The binder covers a patch of strands and loops on the small subunit of nitrite reductase [NAD(P)H] from Rothia. On this surface, a tryptophan and several aliphatic side chains lie among charged residues of both signs.

Target sequence: MTENAAVASSWVRICPESELEENWGEVALVKGQQYAIFKTKHGYYACDHRDPNSQSLVIARGIVGEKDGHSTIASPLYKEVYDLTTGECVSGADYTIGVYPLEVRDGDIYLQV

The starting design is a helical minibinder of 73 residues: SDEEEKKLFVEVLQLADNGQITKEELMKALEIFHSFAEAGSEEGKMLYKILARLVEKKFGADPIIAKFLAQFQ

Computed backbone of the complex, before any changes:
């Protein structure tokens, strides 16, 4: 039997892009996990909704910012700031947050997980 | 304390996001967070702003909620 490459992920439709307000995150539940979805001036991003420091489901309610031309998200609880392209903390802490591909297809947001 | 405020904030957010909070409970929570913000901490002001924006987006079409939010602008 030839192995089909394991489908590591699939694209899931989340919502129309018109439902995203710039700089206000939305929560998506996909395959039992919660993701934070953002529209920023640089594009569309997805990351974990879980705050790596506190383990609380709050990241979508954080503060969108910018550093070095990249969109960032700051935790609303503990000031850690994450690059939405790489998931790295850019504010000096040793945390990372998962980041995931998003695409706009025919006016809808799709998340690959 | 700051940690108690953060725990309450997380609980209120989760109930609101899940549709498990009544309008009356939400108005009480807003009053509590407004009082934290008036106590002067920058964290309290930020938490109140986030909660108020969430409430406006989820319930702002209700004229009771809209009138309530207008009191604190």

All structures and binding outcomes here are computed predictions, and none is measured in an experiment.

At the start, the binder's helix 1 lies against target Ser56, Val58, Arg61 and Leu77, while helix 3 meets target Glu21, Trp24, Ile63 and Pro76. Every substitution is in the binder, and each mutant is made from and compared with the running best, initially the starting design.

## Mutant 1: positions 53, 54 and 57

Arg53→His/Leu54→Phe/Lys57→Gly leaves the predicted hold on the target far looser. All three original residues rest against target Trp24, and Arg53 and Lys57 also form salt bridges with target Glu21. The mutant cannot be placed reliably. Losing both positive charges is a plausible cause, though the substitutions cannot be judged separately.

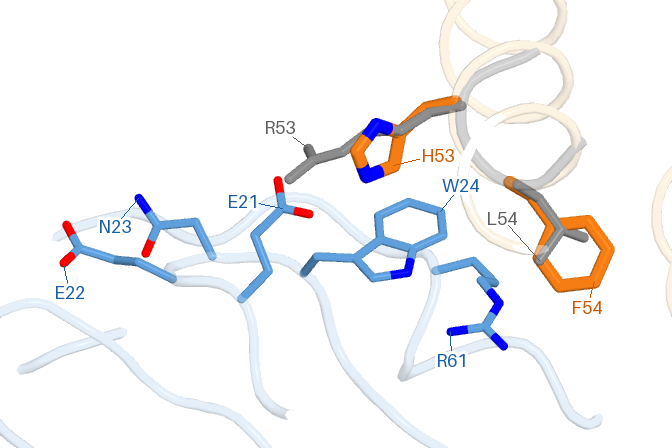
Arg53→His and Leu54→Phe, laid onto the earlier design's pose near target Glu21, Trp24 and Arg61, with old side chains gray, new ones orange and target residues blue. Throughout, dashed lines are the polar contacts of just the one model drawn; the text follows the consensus of the predictions, so the two can differ.

## Mutant 2: positions 3, 6 and 10

Per the model, Glu3→Met/Lys6→Gly/Val10→Asn probably lowers affinity greatly. Originally, Glu3 grazes target Tyr78, Lys6 lies along target Leu77 and hydrogen-bonds to its backbone, and Val10 nestles among target Ser56, Val58 and Leu77. No dependable binding pose remains, perhaps because glycine and asparagine remove nonpolar contact and both favor helices less.

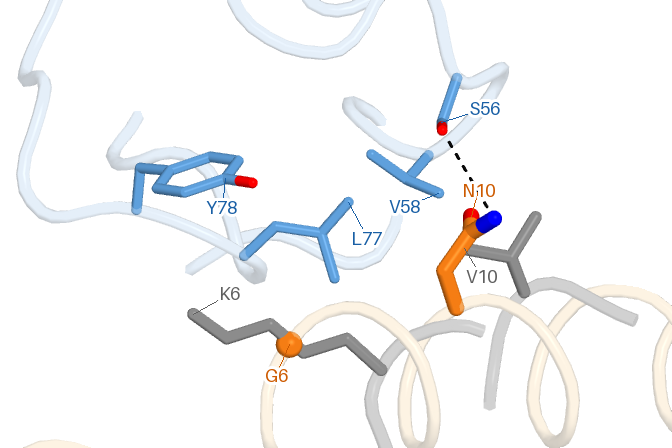
Val10→Asn and Lys6→Gly beside target Ser56, Val58, Leu77 and Tyr78.

## Mutant 3: positions 3, 6 and 43

In this binder, Glu3→Leu/Lys6→Ala/Glu43→Ala reduces predicted binding. Glu3 contributes little contact and Glu43 has no consistent partner, so suspicion falls on shortening Lys6, which covers target Leu77. That remains an inference, since three residues change and the mutant's placement is uncertain.

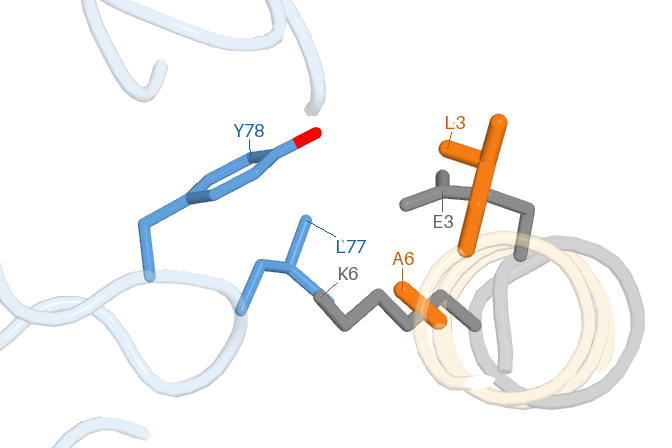
Lys6→Ala and Glu3→Leu near target Leu77 and Tyr78.

## Mutant 4: position 53

Arg53→Lys leaves the modelled hold tighter, and this mutant becomes the running best. Like arginine, lysine at this helix 3 position pairs its charge with target Glu21 and leans on target Trp24. The contacts do not explain the preference.

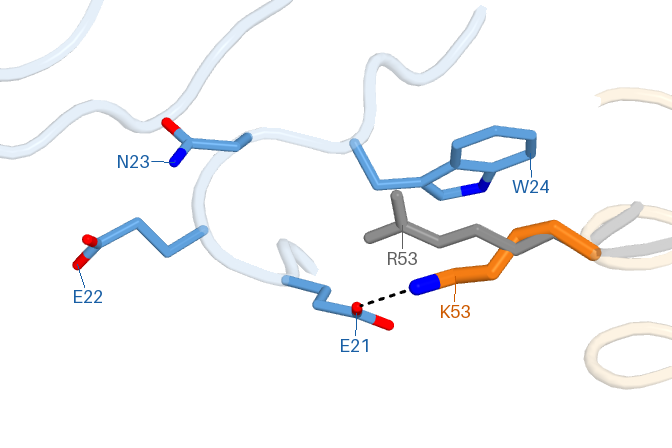
Arg53→Lys beside target Glu21 and Trp24.

## Mutant 5: positions 13, 43 and 64

Per the model, Leu13→Ala/Glu43→Asp/Ile64→Glu probably boosts affinity greatly, and all three substitutions carry forward. Ala13 only brushes target Arg61, where leucine presses against it. Asp43 keeps the salt bridge to target Lys79 that Glu43 makes in mutant 4, and position 64, on helix 4, has no lasting target contact either way.

Helix 1 appears to resettle. Glu3 gains a hydrogen bond to target Tyr78, and Gln14 gains one to the backbone of target Leu57. Lys6 trades its backbone bond with target Leu77 for contact with Tyr78, and Phe9 leaves target Leu77. A smaller residue 13 might permit this shift, but no single substitution can take the credit.

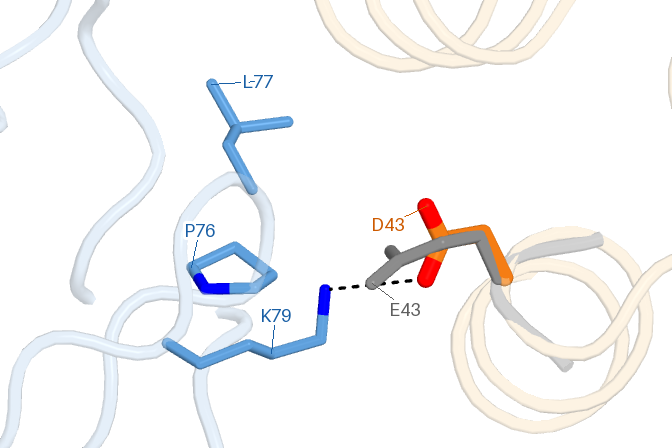
Glu43→Asp near target Pro76, Leu77 and Lys79.

## Mutant 6: position 6

Lys6→Ile is predicted to reduce binding. Isoleucine still touches target Leu77 and Tyr78, and binder Phe9 regains Leu77, but binder Glu3 loses its hydrogen bond to Tyr78. A branched side chain may fit this target loop less well than a long, flexible one.

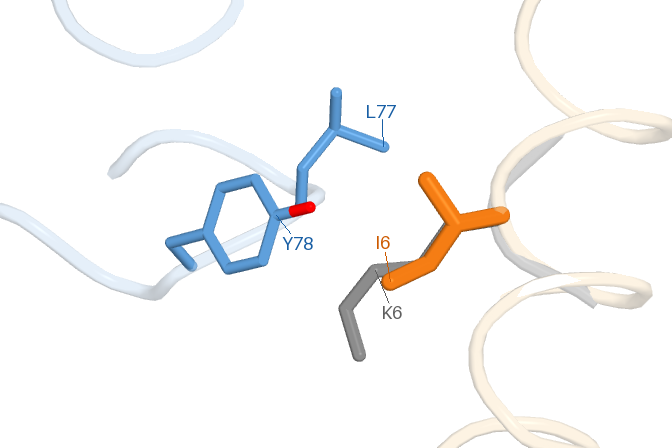
Lys6→Ile against target Leu77 and Tyr78.

## Mutant 7: positions 10, 46 and 53

Val10→Leu/Met46→Gln/Lys53→His leaves the computed hold far looser than in the running best. Leu10 loses target Val58. Gln46 gives up target Pro76 and hydrogen-bonds to target Lys79, whose salt bridge with binder Asp43 disappears. His53 offers target Glu21 a hydrogen bond in place of a salt bridge. Contacts with target Tyr78 also go, so the cost may be spread across both helices.

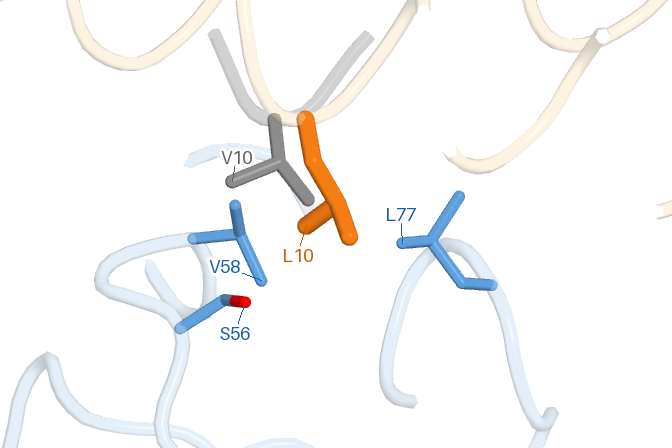
Val10→Leu beside target Ser56, Val58 and Leu77.

## Mutant 8: position 6

Per the model, Lys6→Arg probably does not alter affinity, so lysine stays. Arginine retains contact with target Leu77 and Tyr78 and adds a hydrogen bond to the Leu77 backbone. It also brings positive charge near target Lys79, and that repulsion may cancel the gain.

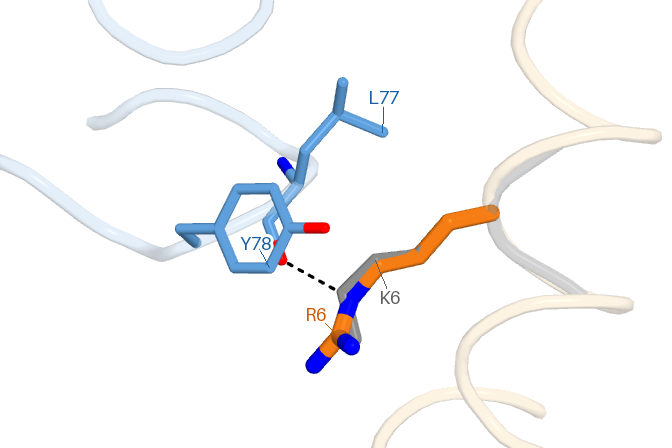
Lys6→Arg alongside target Leu77 and Tyr78.

## Mutant 9: position 18

In this binder, Asn18→Arg does not appreciably alter predicted binding and is not kept. Asparagine hydrogen-bonds to target Gln34, whereas arginine merely skims target Gln34 and Leu57. The bond seems to be worth little, as is common when water can satisfy the same groups.

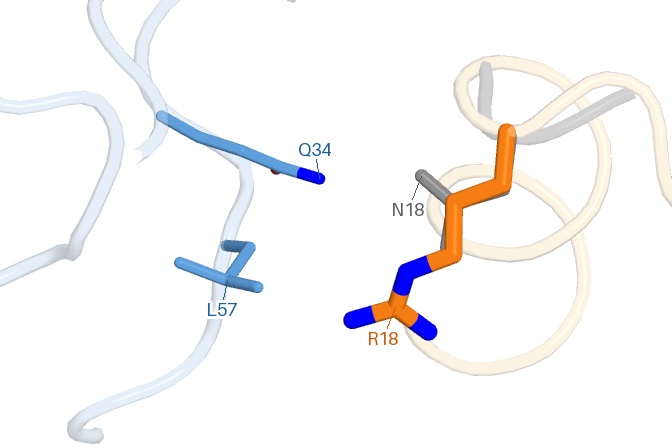
Asn18→Arg near target Gln34 and Leu57.

## Mutant 10: position 3

Glu3→Leu leaves the predicted hold about as it was, and glutamate stays. The hydrogen bond to target Tyr78 gives way to a glancing contact. Losing this bond is therefore unlikely, by itself, to explain the decline in other mutants.

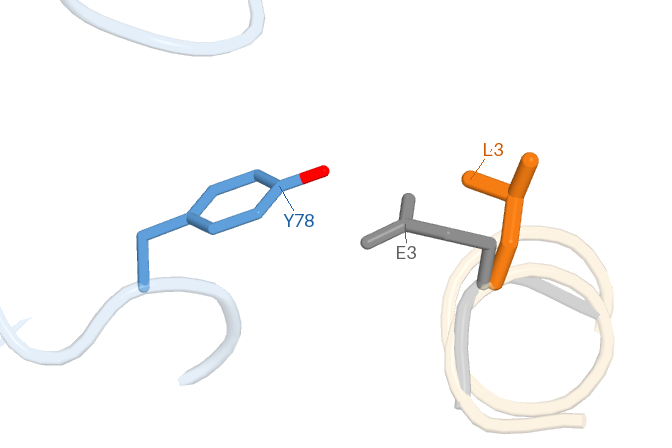
Glu3→Leu beside target Tyr78.

## Mutant 11: position 43

Per the model, Asp43→Leu probably lowers affinity. The salt bridge to target Lys79 vanishes, leucine finds no stable partner, and binder Met46 also loses Lys79. Although binder Lys6 recovers its bond to the target Leu77 backbone, the result suggests that Lys79 is best met with a negative charge.

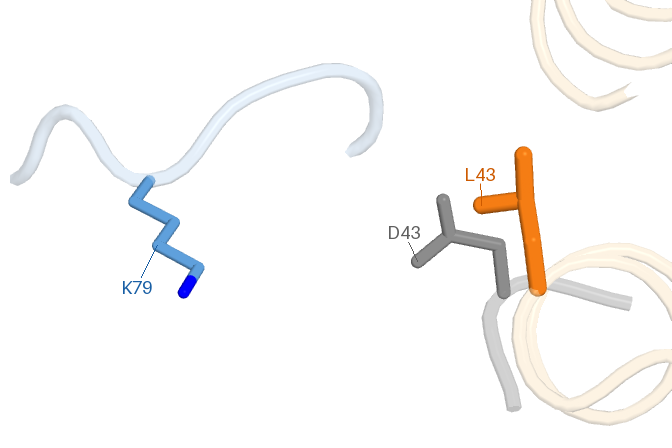
Asp43→Leu near target Lys79.

## Mutant 12: positions 14, 50 and 54

Gln14→Val/Ile50→Tyr/Leu54→Phe sharply reduces modelled binding. Valine's side chain cannot hydrogen-bond to the target Leu57 backbone. Tyr50 stays against target Arg61, but Phe54 loses leucine's contacts with target Trp24 and Arg61, and binder Lys57 switches from target Glu21 to Glu26. Two aromatic rings may crowd this area, though their effect is entangled with the lost hydrogen bond.

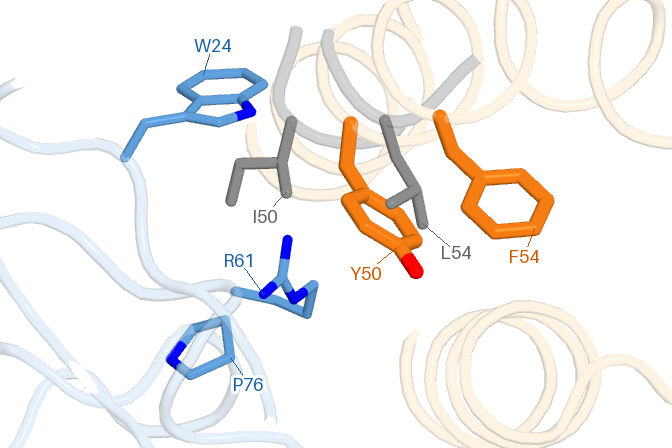
Ile50→Tyr and Leu54→Phe with target Trp24, Arg61 and Pro76.

## Mutant 13: position 6

Lys6→Ser leaves the expected hold looser. Lysine spans target Leu77 and Tyr78, while serine scarcely reaches Leu77, and binder Glu3 loses its bond to Tyr78. Lysine's long hydrocarbon stem probably serves as a nonpolar surface that serine cannot supply.

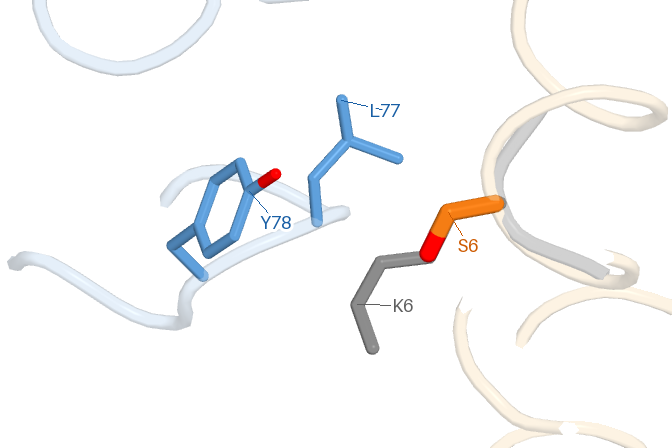
Lys6→Ser near target Leu77 and Tyr78.

## Mutant 14: positions 14 and 47

Per the model, Gln14→Trp/Leu47→Lys probably lowers affinity. Tryptophan lies against target Leu57 but lacks glutamine's bond to its backbone. Lys47 hydrogen-bonds to the backbone of target Pro76, which leucine only grazes, yet approaches the like charge of target Lys79. Either the missing bond or the repulsion could be responsible.

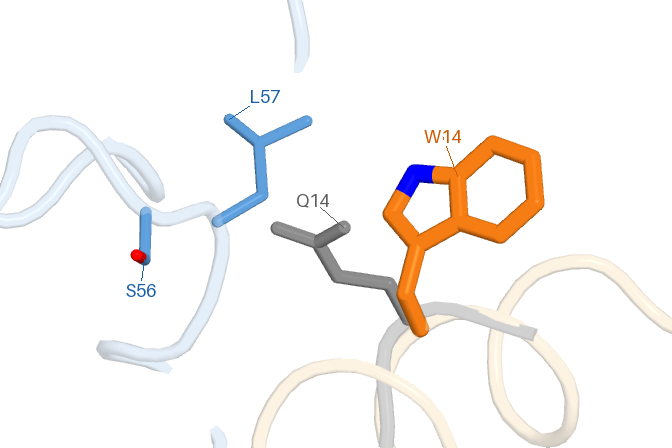
Gln14→Trp beside target Ser56 and Leu57.

## Mutant 15: position 10

In this binder, Val10→Lys greatly reduces predicted binding. Valine sits among target Ser56, Val58 and Leu77, whereas with lysine no trustworthy arrangement of the complex emerges. This largely nonpolar spot probably cannot accommodate a long side chain whose charge needs water.

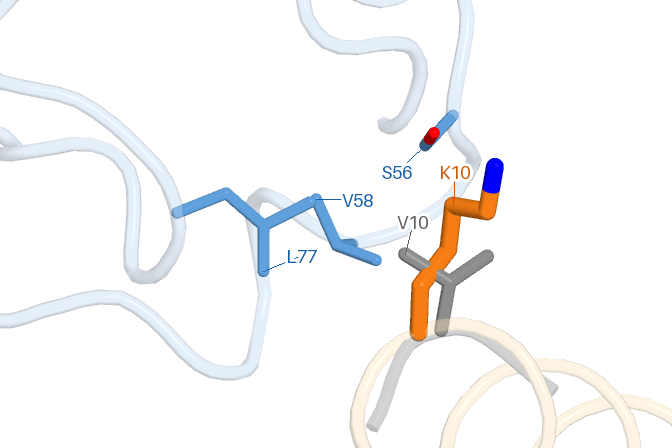
Val10→Lys with target Ser56, Val58 and Leu77.

## Mutant 16: positions 30 and 47

Leu30→Val/Leu47→Met leaves the predicted hold far tighter, and both substitutions are kept. Position 30, on helix 2, makes no persistent target contact before or after. Met47 lightly touches target Pro76 and Leu77, where leucine brushes only Pro76. These small differences do not explain so large a gain.

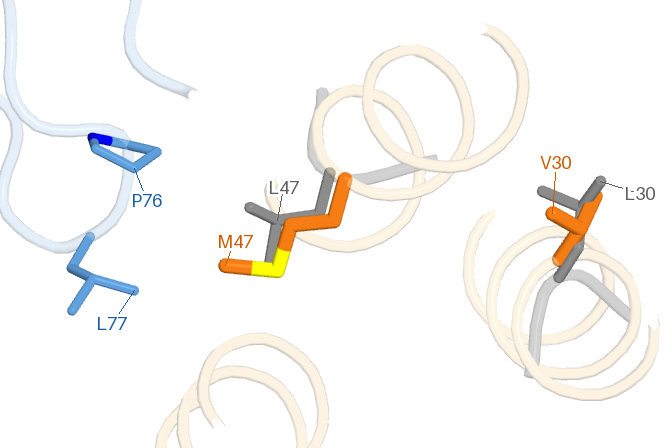
Leu47→Met and Leu30→Val, with target Pro76 and Leu77.

## What the target favors

Mutant 16 is the overall best, predicted to bind far better than the start. It carries Leu13→Ala/Leu30→Val/Glu43→Asp/Leu47→Met/Arg53→Lys/Ile64→Glu.

Final sequence: SDEEEKKLFVEVAQLADNGQITKEELMKAVEIFHSFAEAGSEDGKMMYKILAKLVEKKFGADPEIAKFLAQFQ

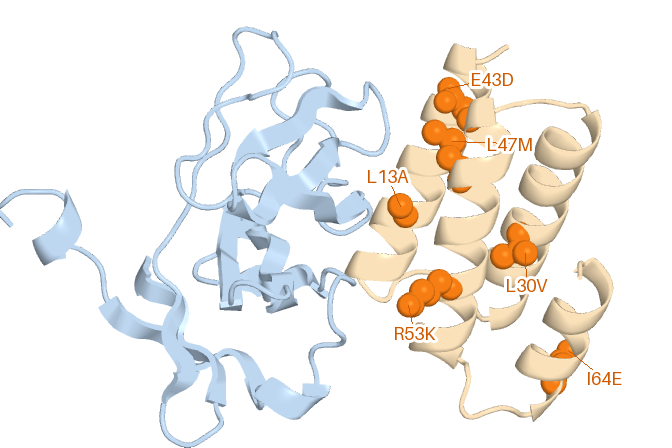
The whole final complex, with the target pale blue, the binder pale orange and side chains that differ from the start as orange spheres.

On binder helix 1, the predictions favor a compact nonpolar valine at position 10, facing target Val58 and Leu77, and a long lysine or arginine at 6, across target Leu77 and Tyr78. Gln14 supplies a bond to the target backbone, though it is replaced only alongside other residues. Asp17 pairs with target Arg61 but is never varied. The hydrogen bonds from positions 3 and 18 each appear dispensable.

On helix 3, they favor an acid at 43 opposite target Lys79, and lysine over arginine at 53. In the best design, Lys53 and Lys57 both engage target Glu21 and Trp24, Met46 covers target Ile63 and Pro76, and the aliphatic Ile50 and Leu54 meet target Trp24 and Arg61. Ala13, Asp43 and Glu64 improve the prediction as a group, as do Val30 and Met47.

The predictions argue against lysine at 10, a short or branched residue at 6, and a nonpolar replacement for the acid at 43. More tentatively, from combined substitutions, they disfavor aromatic bulk at 50 and 54, a positive charge at 47, and removing the positive charges that face target Glu21.